Q: The target is the CRISPR type III-B/RAMP module-associated protein Cmr5: MKTKKAARAALTAAREAYLSDMQWLRDRYGIIPEPEPHLLKATLLSALAAVEHDDLPSLQQAVQGFDSLHRDILARITWELLEQSKRSLKGLRESDPELFEDKLKLWNKASWAFTTARFRKTMAKYREAIQTVTKV

The starting nanobody, numbered sequentially, is: QVQLVESGGGLVQAGGSLRLSCVVSGSIPSTFIMGWYRQAPGKQRELVAAITGSGFPNYVDSVKGRFTISKDNAKKTVYLQMNSLKPEDTADYFCNLNTGIRASDTVWGQGTQVTVSS

Structure prediction before any mutation:
């Protein structure tokens, strides 16, 4: 449904989902996300426009703004964790081959979830990737 | 400065095989993911397979057991061996390299057409 009422509900839901995942990252992993400044600014401006105009186009734009900001942060954190965890595997093949294989399987599983999330644009797959790669 | 050049597409009868190649030019960082994607007429581009720098392959369910992604580090080439081809595999196939999340960290090839006739 593409009504103003539905768009207002979607905006509330998008903002709440974003904030919930930011809290989850902080509480579960000690990660304090830093939004990309230009994307944050664009999102905040679109949210202000939605409050001022309260019309279907402005509300829809604000929803898209929060969704984009949310995906960008999850994608960036996932990639940073993939890089960090891959570096931690250096030398492990020689010192502990069994542990190395176990951790490499986790890394590859997280990498696949990230790849899937990036092109399907799904928050759940990014969360799966983060949960998996933090076990590496 | 990284470029991807695909080759190996063509016309093949159902049940046949094709081998796609993707040659990488330029420097690649230590952490990367390469993949094959396809886009049929009127459809959105979809992921087919991916391979990590360590050589670990992954596939979508619709191609498992039929397609094999592999790489040759010395030639800086990623392959997609496509066996038991079906008409629904008809698409433009694109190679992709991800070295980060920014638009500039994603490189696409120009594509190679695969047409599977019944």
């Amino acid at each position: 449904m593409k009504t103003k009422k539905a768009a207002r509900a979607a905006l509330t839901a998008a903002r709440e989902a974003y904030l919930s995942d930011m809290q989850w990252l902080r509480d579960r992993y000690g990660i304090i996300p830093e939004p990309e400044p230009h994307l944050l600014k664009a999102t905040l401006l679109s949210a202000l426009a939605a409050v001022e105009h309260d019309d279907l186009p402005s509300l829809q734009q604000a929803v898209q703004g929060f969704d984009s900001l949310h995906r960008d942060i999850l994608a960036r954190i996932t990639w940073e964790l993939l890089e960090q965890s891959k570096r931690s595997l250096k030398g492990l093949r020689e010192s502990d081959p069994e542990l190395f294989e176990d951790k490499l399987k986790l890394w590859n599983k997280a990498s696949w979830a990230f790849t899937t999330a990036r092109f399907r644009k799904t928050m759940a797959k990014y969360r799966e990737a983060i949960q998996t790669v933090t076990k590496v | 400065q990284v470029q991807l050049v695909e080759s190996g597409g063509g016309l093949v009868q159902a049940g046949g095989s094709l081998r796609l190649s993707c040659v990488v030019s330029g420097s690649i960082p230590s952490t990367f993911i390469m993949g094959w994607y396809r886009q049929a007429p009127g459809k959105q581009r979809e992921l087919v397979a991916a391979i990590t720098g360590s050589g670990f392959p992954n596939y979508v369910d619709s191609v498992k057991g039929r397609f094999t992604i592999s790489k040759d580090n010395a030639k800086k080439t990623v392959y997609l061996q496509m066996n038991s081809l079906k008409p629904e595999d008809t698409a433009d196939y694109f190679c992709n390299l991800n070295t980060g999340i920014r638009a500039s960290d994603t490189v696409w090839g120009q594509g190679t057409q695969v047409t599977v006739s019944s």

A: All structures and binding effects here are computed, not measured, and may be mistaken.

Q: Does Thr99→Pro, in the nanobody's CDR3, undermine what the starting design already does well?

A: Yes, predicted binding falls sharply. Thr99 only grazes the target's Trp79, yet with proline no reliable complex emerges. Proline restricts the backbone and removes its NH, which may distort the loop.

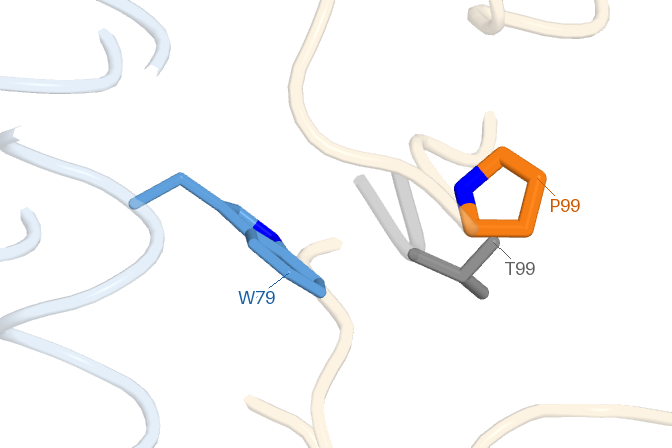
Thr99→Pro near Trp79, with the old side chain gray, the new one orange and target residues blue. Only one of the repeated predictions is pictured each time, with dashes for its possible hydrogen bonds; a bond that most other predictions lack is treated as absent in the text.

Q: Does Phe56→Tyr, in CDR2, bring about stronger binding?

A: Yes, stronger binding is predicted. Both rings rest against the target's Asn108, and the nanobody's Asn98 gains a hydrogen bond to target Arg118. The hydroxyl may suit these polar surroundings, though it shows no bond of its own. This variant becomes the parent, the best design so far and the base for further changes.

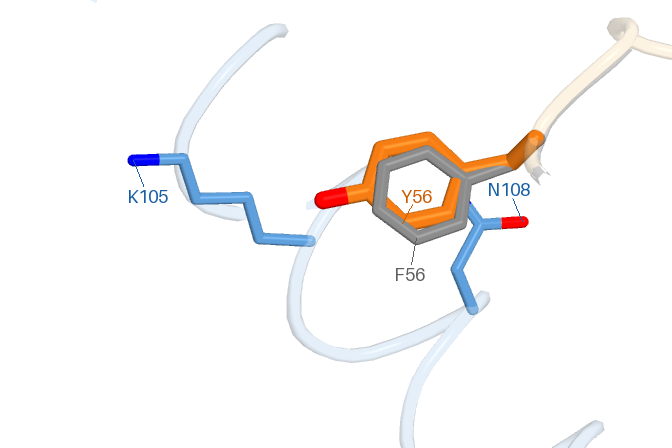
Phe56→Tyr beside target Lys105 and Asn108.

Q: How should Thr52→Lys, also in CDR2, rank against the parent?

A: Far below it in predicted binding, so Thr52 stays. Threonine sits against the target's Trp107 and hydrogen-bonds to its Asn108, while the lysine variant finds no convincing fit. A long, charged side chain probably cannot occupy that snug spot.

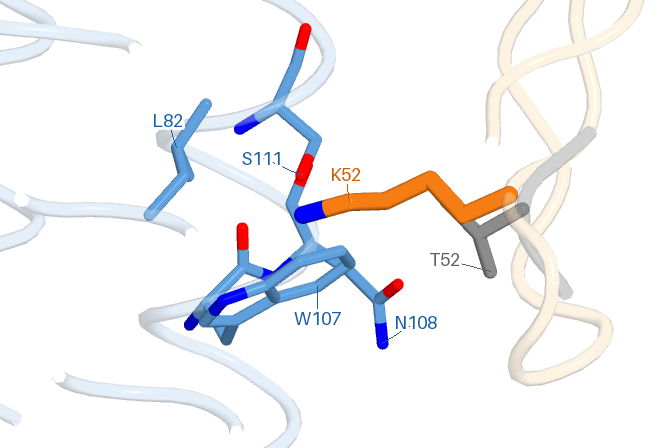
Thr52→Lys overlaid on the parent's pose, with target Trp107, Asn108 and Ser111.

Q: Are Tyr56→Trp, Ile101→Leu and Arg102→Ala tolerated together?

A: No, much of the predicted affinity is lost. In the parent, Ile101 nestles against the target's Ala75, Arg76, Trp79 and Phe114, while Arg102 hardly reaches its Arg118. Reshaping that patch or enlarging the ring beside target Asn108 could hurt, but the variant's placement is uncertain and no single change can be blamed.

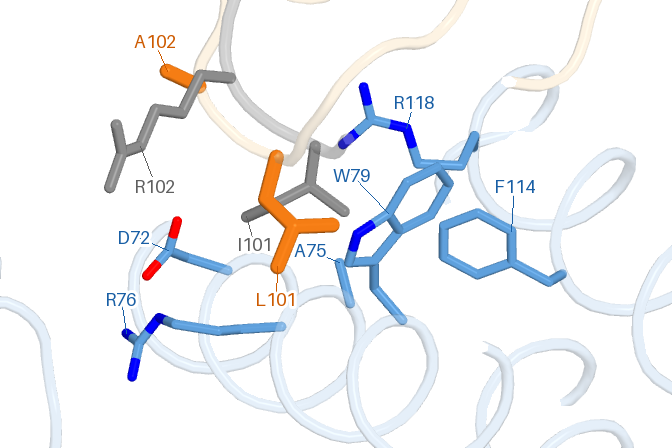
Ile101→Leu and Arg102→Ala near target Arg76, Trp79, Phe114 and Arg118.

Q: Do Ser30→Ala, Ser54→Tyr and Ile101→Glu undermine the parent?

A: Yes, severely, in the prediction. Ser30 only brushes the target's Lys86, and Ser54 its Leu104 and Asn108. The variant has no dependable binding position. Putting a charge where Ile101 meets aromatic rings is a plausible cause, though the serine changes may contribute.

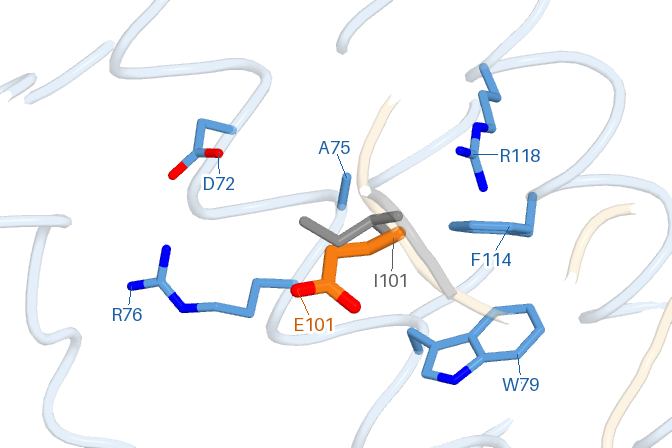
Ile101→Glu among target Ala75, Arg76, Trp79 and Phe114.

Q: Do Tyr56→Arg and Gly100→Thr strengthen binding?

A: No, predicted binding weakens greatly. The parent's Tyr56 leans on target Asn108, and its Gly100 backbone hydrogen-bonds to target Arg118. Neither contact can be confirmed in the variant, and the effects of losing the ring and replacing glycine cannot be separated.

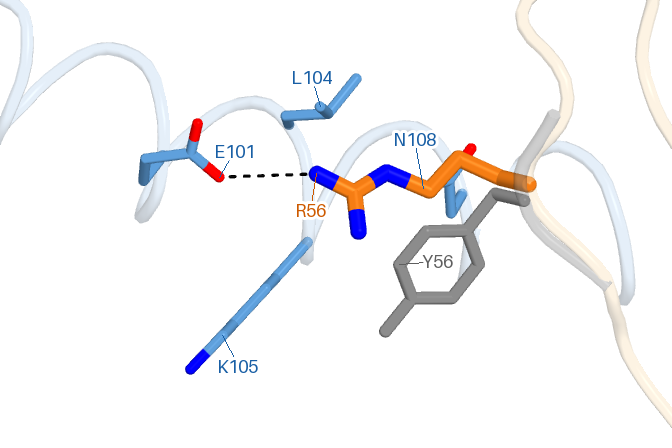
Tyr56→Arg near target Leu104, Lys105 and Asn108.

Q: Where does Gly100→Tyr alone rank?

A: Far below the parent, with no credible complex predicted. Glycine brings the backbone within bonding distance of target Arg118. A bulky ring may not fit here, or the loop may need a bend that only glycine adopts easily.

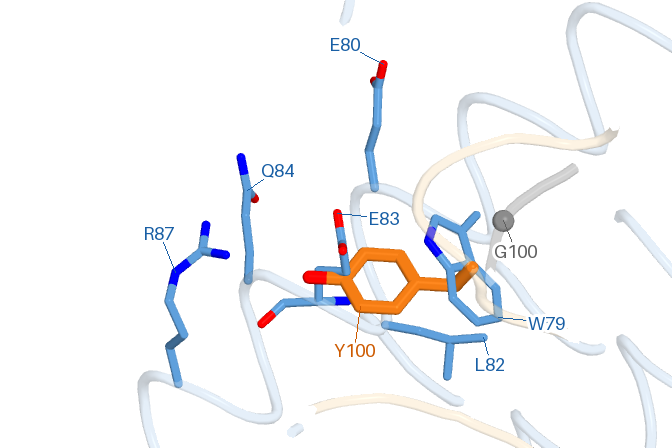
Gly100→Tyr overlaid on the parent's pose, near target Trp79, Glu83 and Arg87.

Q: Is Thr106→Tyr, later in CDR3, tolerated without loss of affinity?

A: Yes, and predicted affinity even improves. Threonine's hydrogen bond to target Arg118 gives way to a ring lying against that residue, and the nanobody's framework Trp108 gains contact with target Phe119. Aromatic faces pair well with arginine, which may explain the gain. Tyr106 joins the parent.

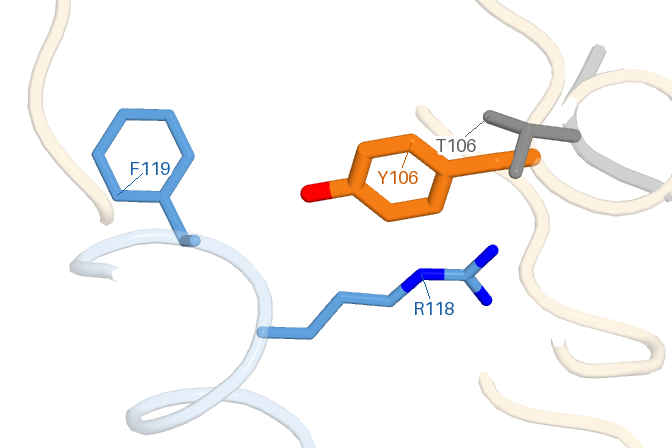
Thr106→Tyr beside target Arg118 and Phe119.

Q: Do Phe32→Tyr, Thr99→Arg and Ile101→Pro undermine the parent?

A: No, they are predicted to build on it, and all are carried forward. Positions 32 and 99 still only skim the target's Trp79. Pro101 loses contact with target Phe114 but keeps Ala75, Arg76, Trp79 and the backbone bond to Arg118. The nanobody's Tyr106 adds a hydrogen bond to Arg118, while its Arg45 leaves target Phe119. Proline may steady the loop here, but the credit belongs to the set.

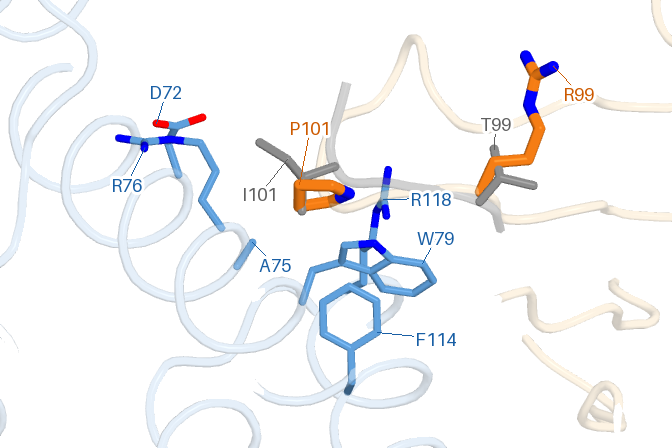
Ile101→Pro and Thr99→Arg near target Ala75, Arg76, Trp79 and Arg118.

Q: Does Ile33→Ala, in CDR1, bring stronger binding?

A: No, computed binding is much weaker. In the parent, Ile33 presses against the target's Ser111, whereas alanine scarcely reaches its Thr115. The nanobody's Tyr106 also loses its hydrogen bond to target Arg118. The smaller side chain probably leaves a gap in the interface.

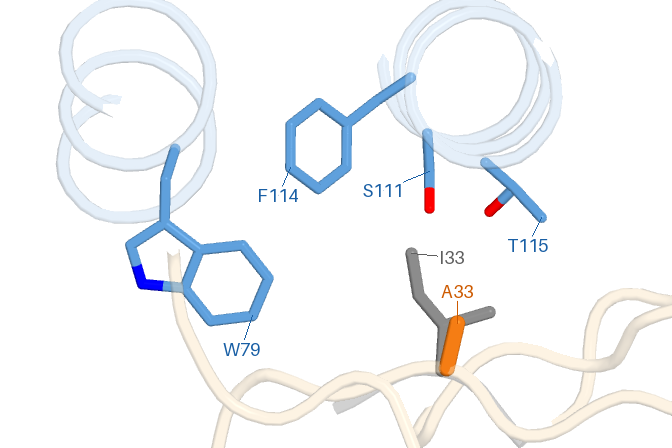
Ile33→Ala near target Trp79, Ser111, Phe114 and Thr115.

Q: How does Arg99→Ile rank?

A: About level in the prediction, so Arg99 stays. Either residue only grazes target Trp79. The nanobody's Leu47 gains contact with target Thr116, while its Gly100 and Tyr106 lose their hydrogen bonds to target Arg118. Position 99 apparently needs no charge, and those bonds alone do not decide the outcome.

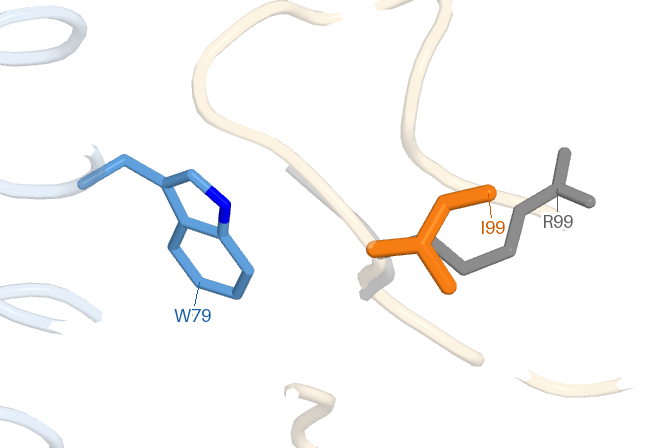
Arg99→Ile beside target Trp79.

Q: Is Gly100→Pro tolerated?

A: No, predicted affinity drops steeply. Glycine's backbone bonds to target Arg118, but the proline variant has no trustworthy pose. Since both tyrosine and the much smaller proline fare badly, the loop may need glycine's flexibility or its lack of a side chain.

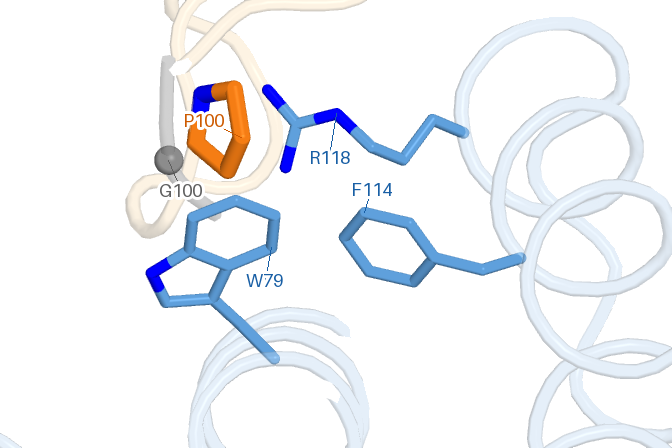
Gly100→Pro near target Trp79, Phe114 and Arg118.

Q: Do Tyr56→Ile, Arg99→Val and Gly100→Leu undermine the parent?

A: Yes, heavily, according to the prediction. The parent's contacts from these positions, with target Asn108, marginally Trp79, and Arg118, give way to an uncertain arrangement. Losing Gly100 is the likeliest cause given the earlier trials, though it is not isolated here.

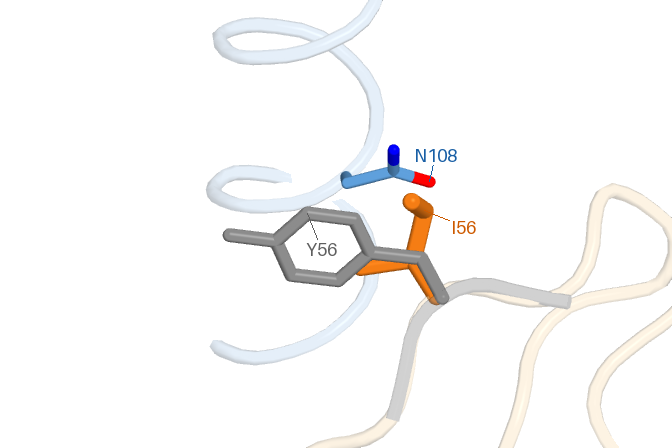
Tyr56→Ile overlaid on the parent's pose, beside target Asn108.

Q: Does Ala50→Trp, in CDR2, produce stronger binding?

A: No, far weaker binding is expected. Tryptophan still meets the target's Trp112, as alanine does, but the nanobody's Leu47 loses both Trp112 and Thr115, and its Tyr106 loses the hydrogen bond to target Arg118. The large ring seems to wedge the surfaces apart.

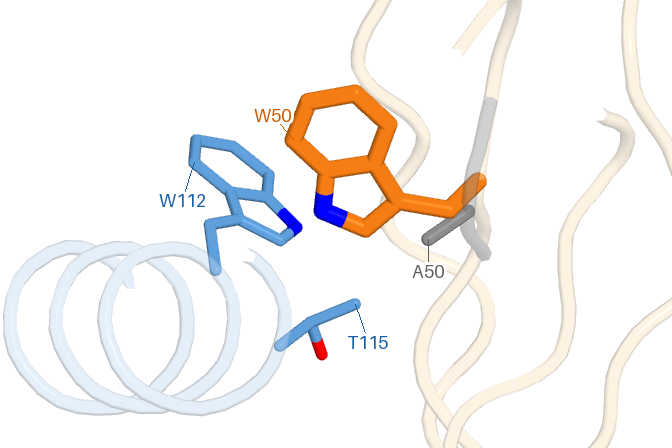
Ala50→Trp beside target Trp112 and Thr115.

Q: Where does Asn98→Asp, in CDR3, rank?

A: Roughly level in predicted binding, so Asn98 stays. Its hydrogen bond to target Arg118 becomes a salt bridge, and the nanobody's Arg45 regains target Phe119, but Tyr106 loses its hydrogen bond to Arg118. The cost of stripping water from a charge may offset the added attraction.

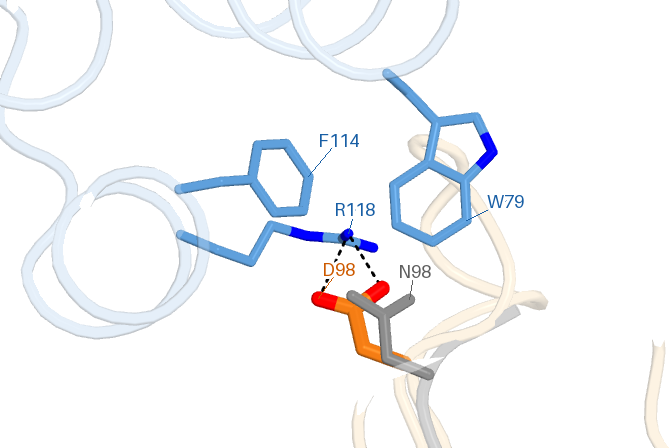
Asn98→Asp near target Trp79, Phe114 and Arg118.

Q: Are Gly53→Ser and Arg102→Gly tolerated together?

A: Yes, predicted affinity even rises, and both enter the parent. Gly53 has no lasting contact, whereas serine hydrogen-bonds to the target's Lys86. Position 102 keeps its backbone bond to target Arg118, and shedding its positive charge may ease repulsion there. The nanobody's Ser54 gains a hydrogen bond to target Asn108, Asn98 meets Trp79, and Arg45 meets Phe119, although Tyr106 loses its bond to Arg118. Either change could account for the gain.

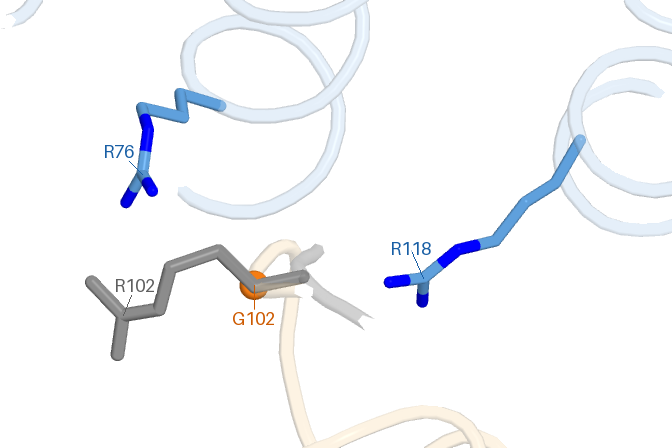
Arg102→Gly near target Arg76 and Arg118.

Q: Do Tyr56→Thr and Arg99→Lys undermine the parent?

A: No, the variant is predicted to keep pace, so the parent stays. Threonine touches the target's Asn108 as tyrosine does and adds a hydrogen bond, while lysine, like arginine, only skims its Trp79. Position 56 therefore appears not to require a ring.

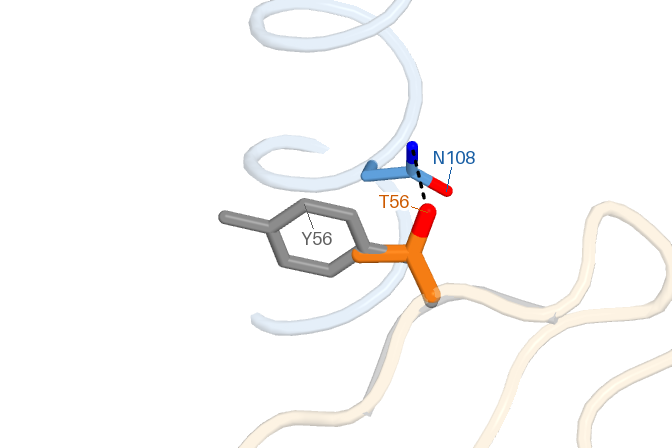
Tyr56→Thr beside target Asn108.

Q: Which design is best overall?

A: The one carrying Phe32→Tyr, Gly53→Ser, Phe56→Tyr, Thr99→Arg, Ile101→Pro, Arg102→Gly and Thr106→Tyr. It is predicted to bind far better than the start, with a confidently modelled interface: QVQLVESGGGLVQAGGSLRLSCVVSGSIPSTYIMGWYRQAPGKQRELVAAITSSGYPNYVDSVKGRFTISKDNAKKTVYLQMNSLKPEDTADYFCNLNRGPGASDYVWGQGTQVTVSS

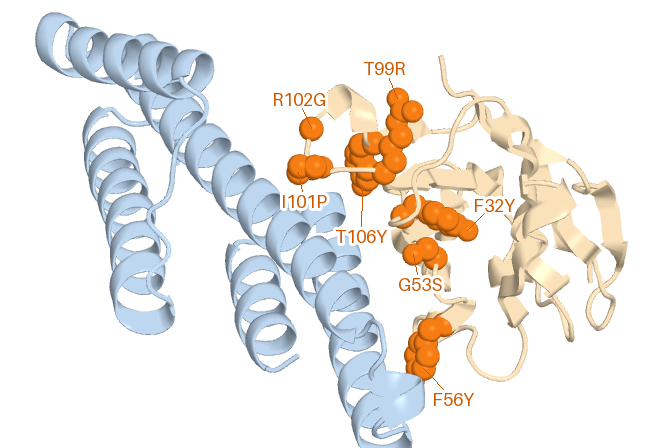
The final complex, with the target pale blue, the nanobody pale orange and the changed side chains as orange spheres.

Q: What does this target want from a binder?

A: The predictions favor a close fit along its aromatic-rich helices, with CDR3 gathered around target Arg118. That means a nanobody with glycine at 100, backbone bonds from 100 to 102, asparagine or aspartate at 98 and tyrosine at 106. Compact, nonpolar Pro101 suits the target's Ala75, Arg76 and Trp79.

In CDR2, they favor hydroxyl-bearing residues: Thr52, Ser54 and tyrosine or threonine at 56 toward target Asn108, and Ser53 toward target Lys86. Ile33 supplies bulk against target Ser111, while small Ala50 leaves room for Leu47 to reach target Trp112 and Thr115. The nanobody's framework Tyr37, Arg45, Leu47 and Trp108 cover target Phe119.

Position 99 accepts varied side chains, but the predictions argue against proline there, as they do against replacing Gly100, shrinking Ile33, or putting tryptophan at 50 or lysine at 52.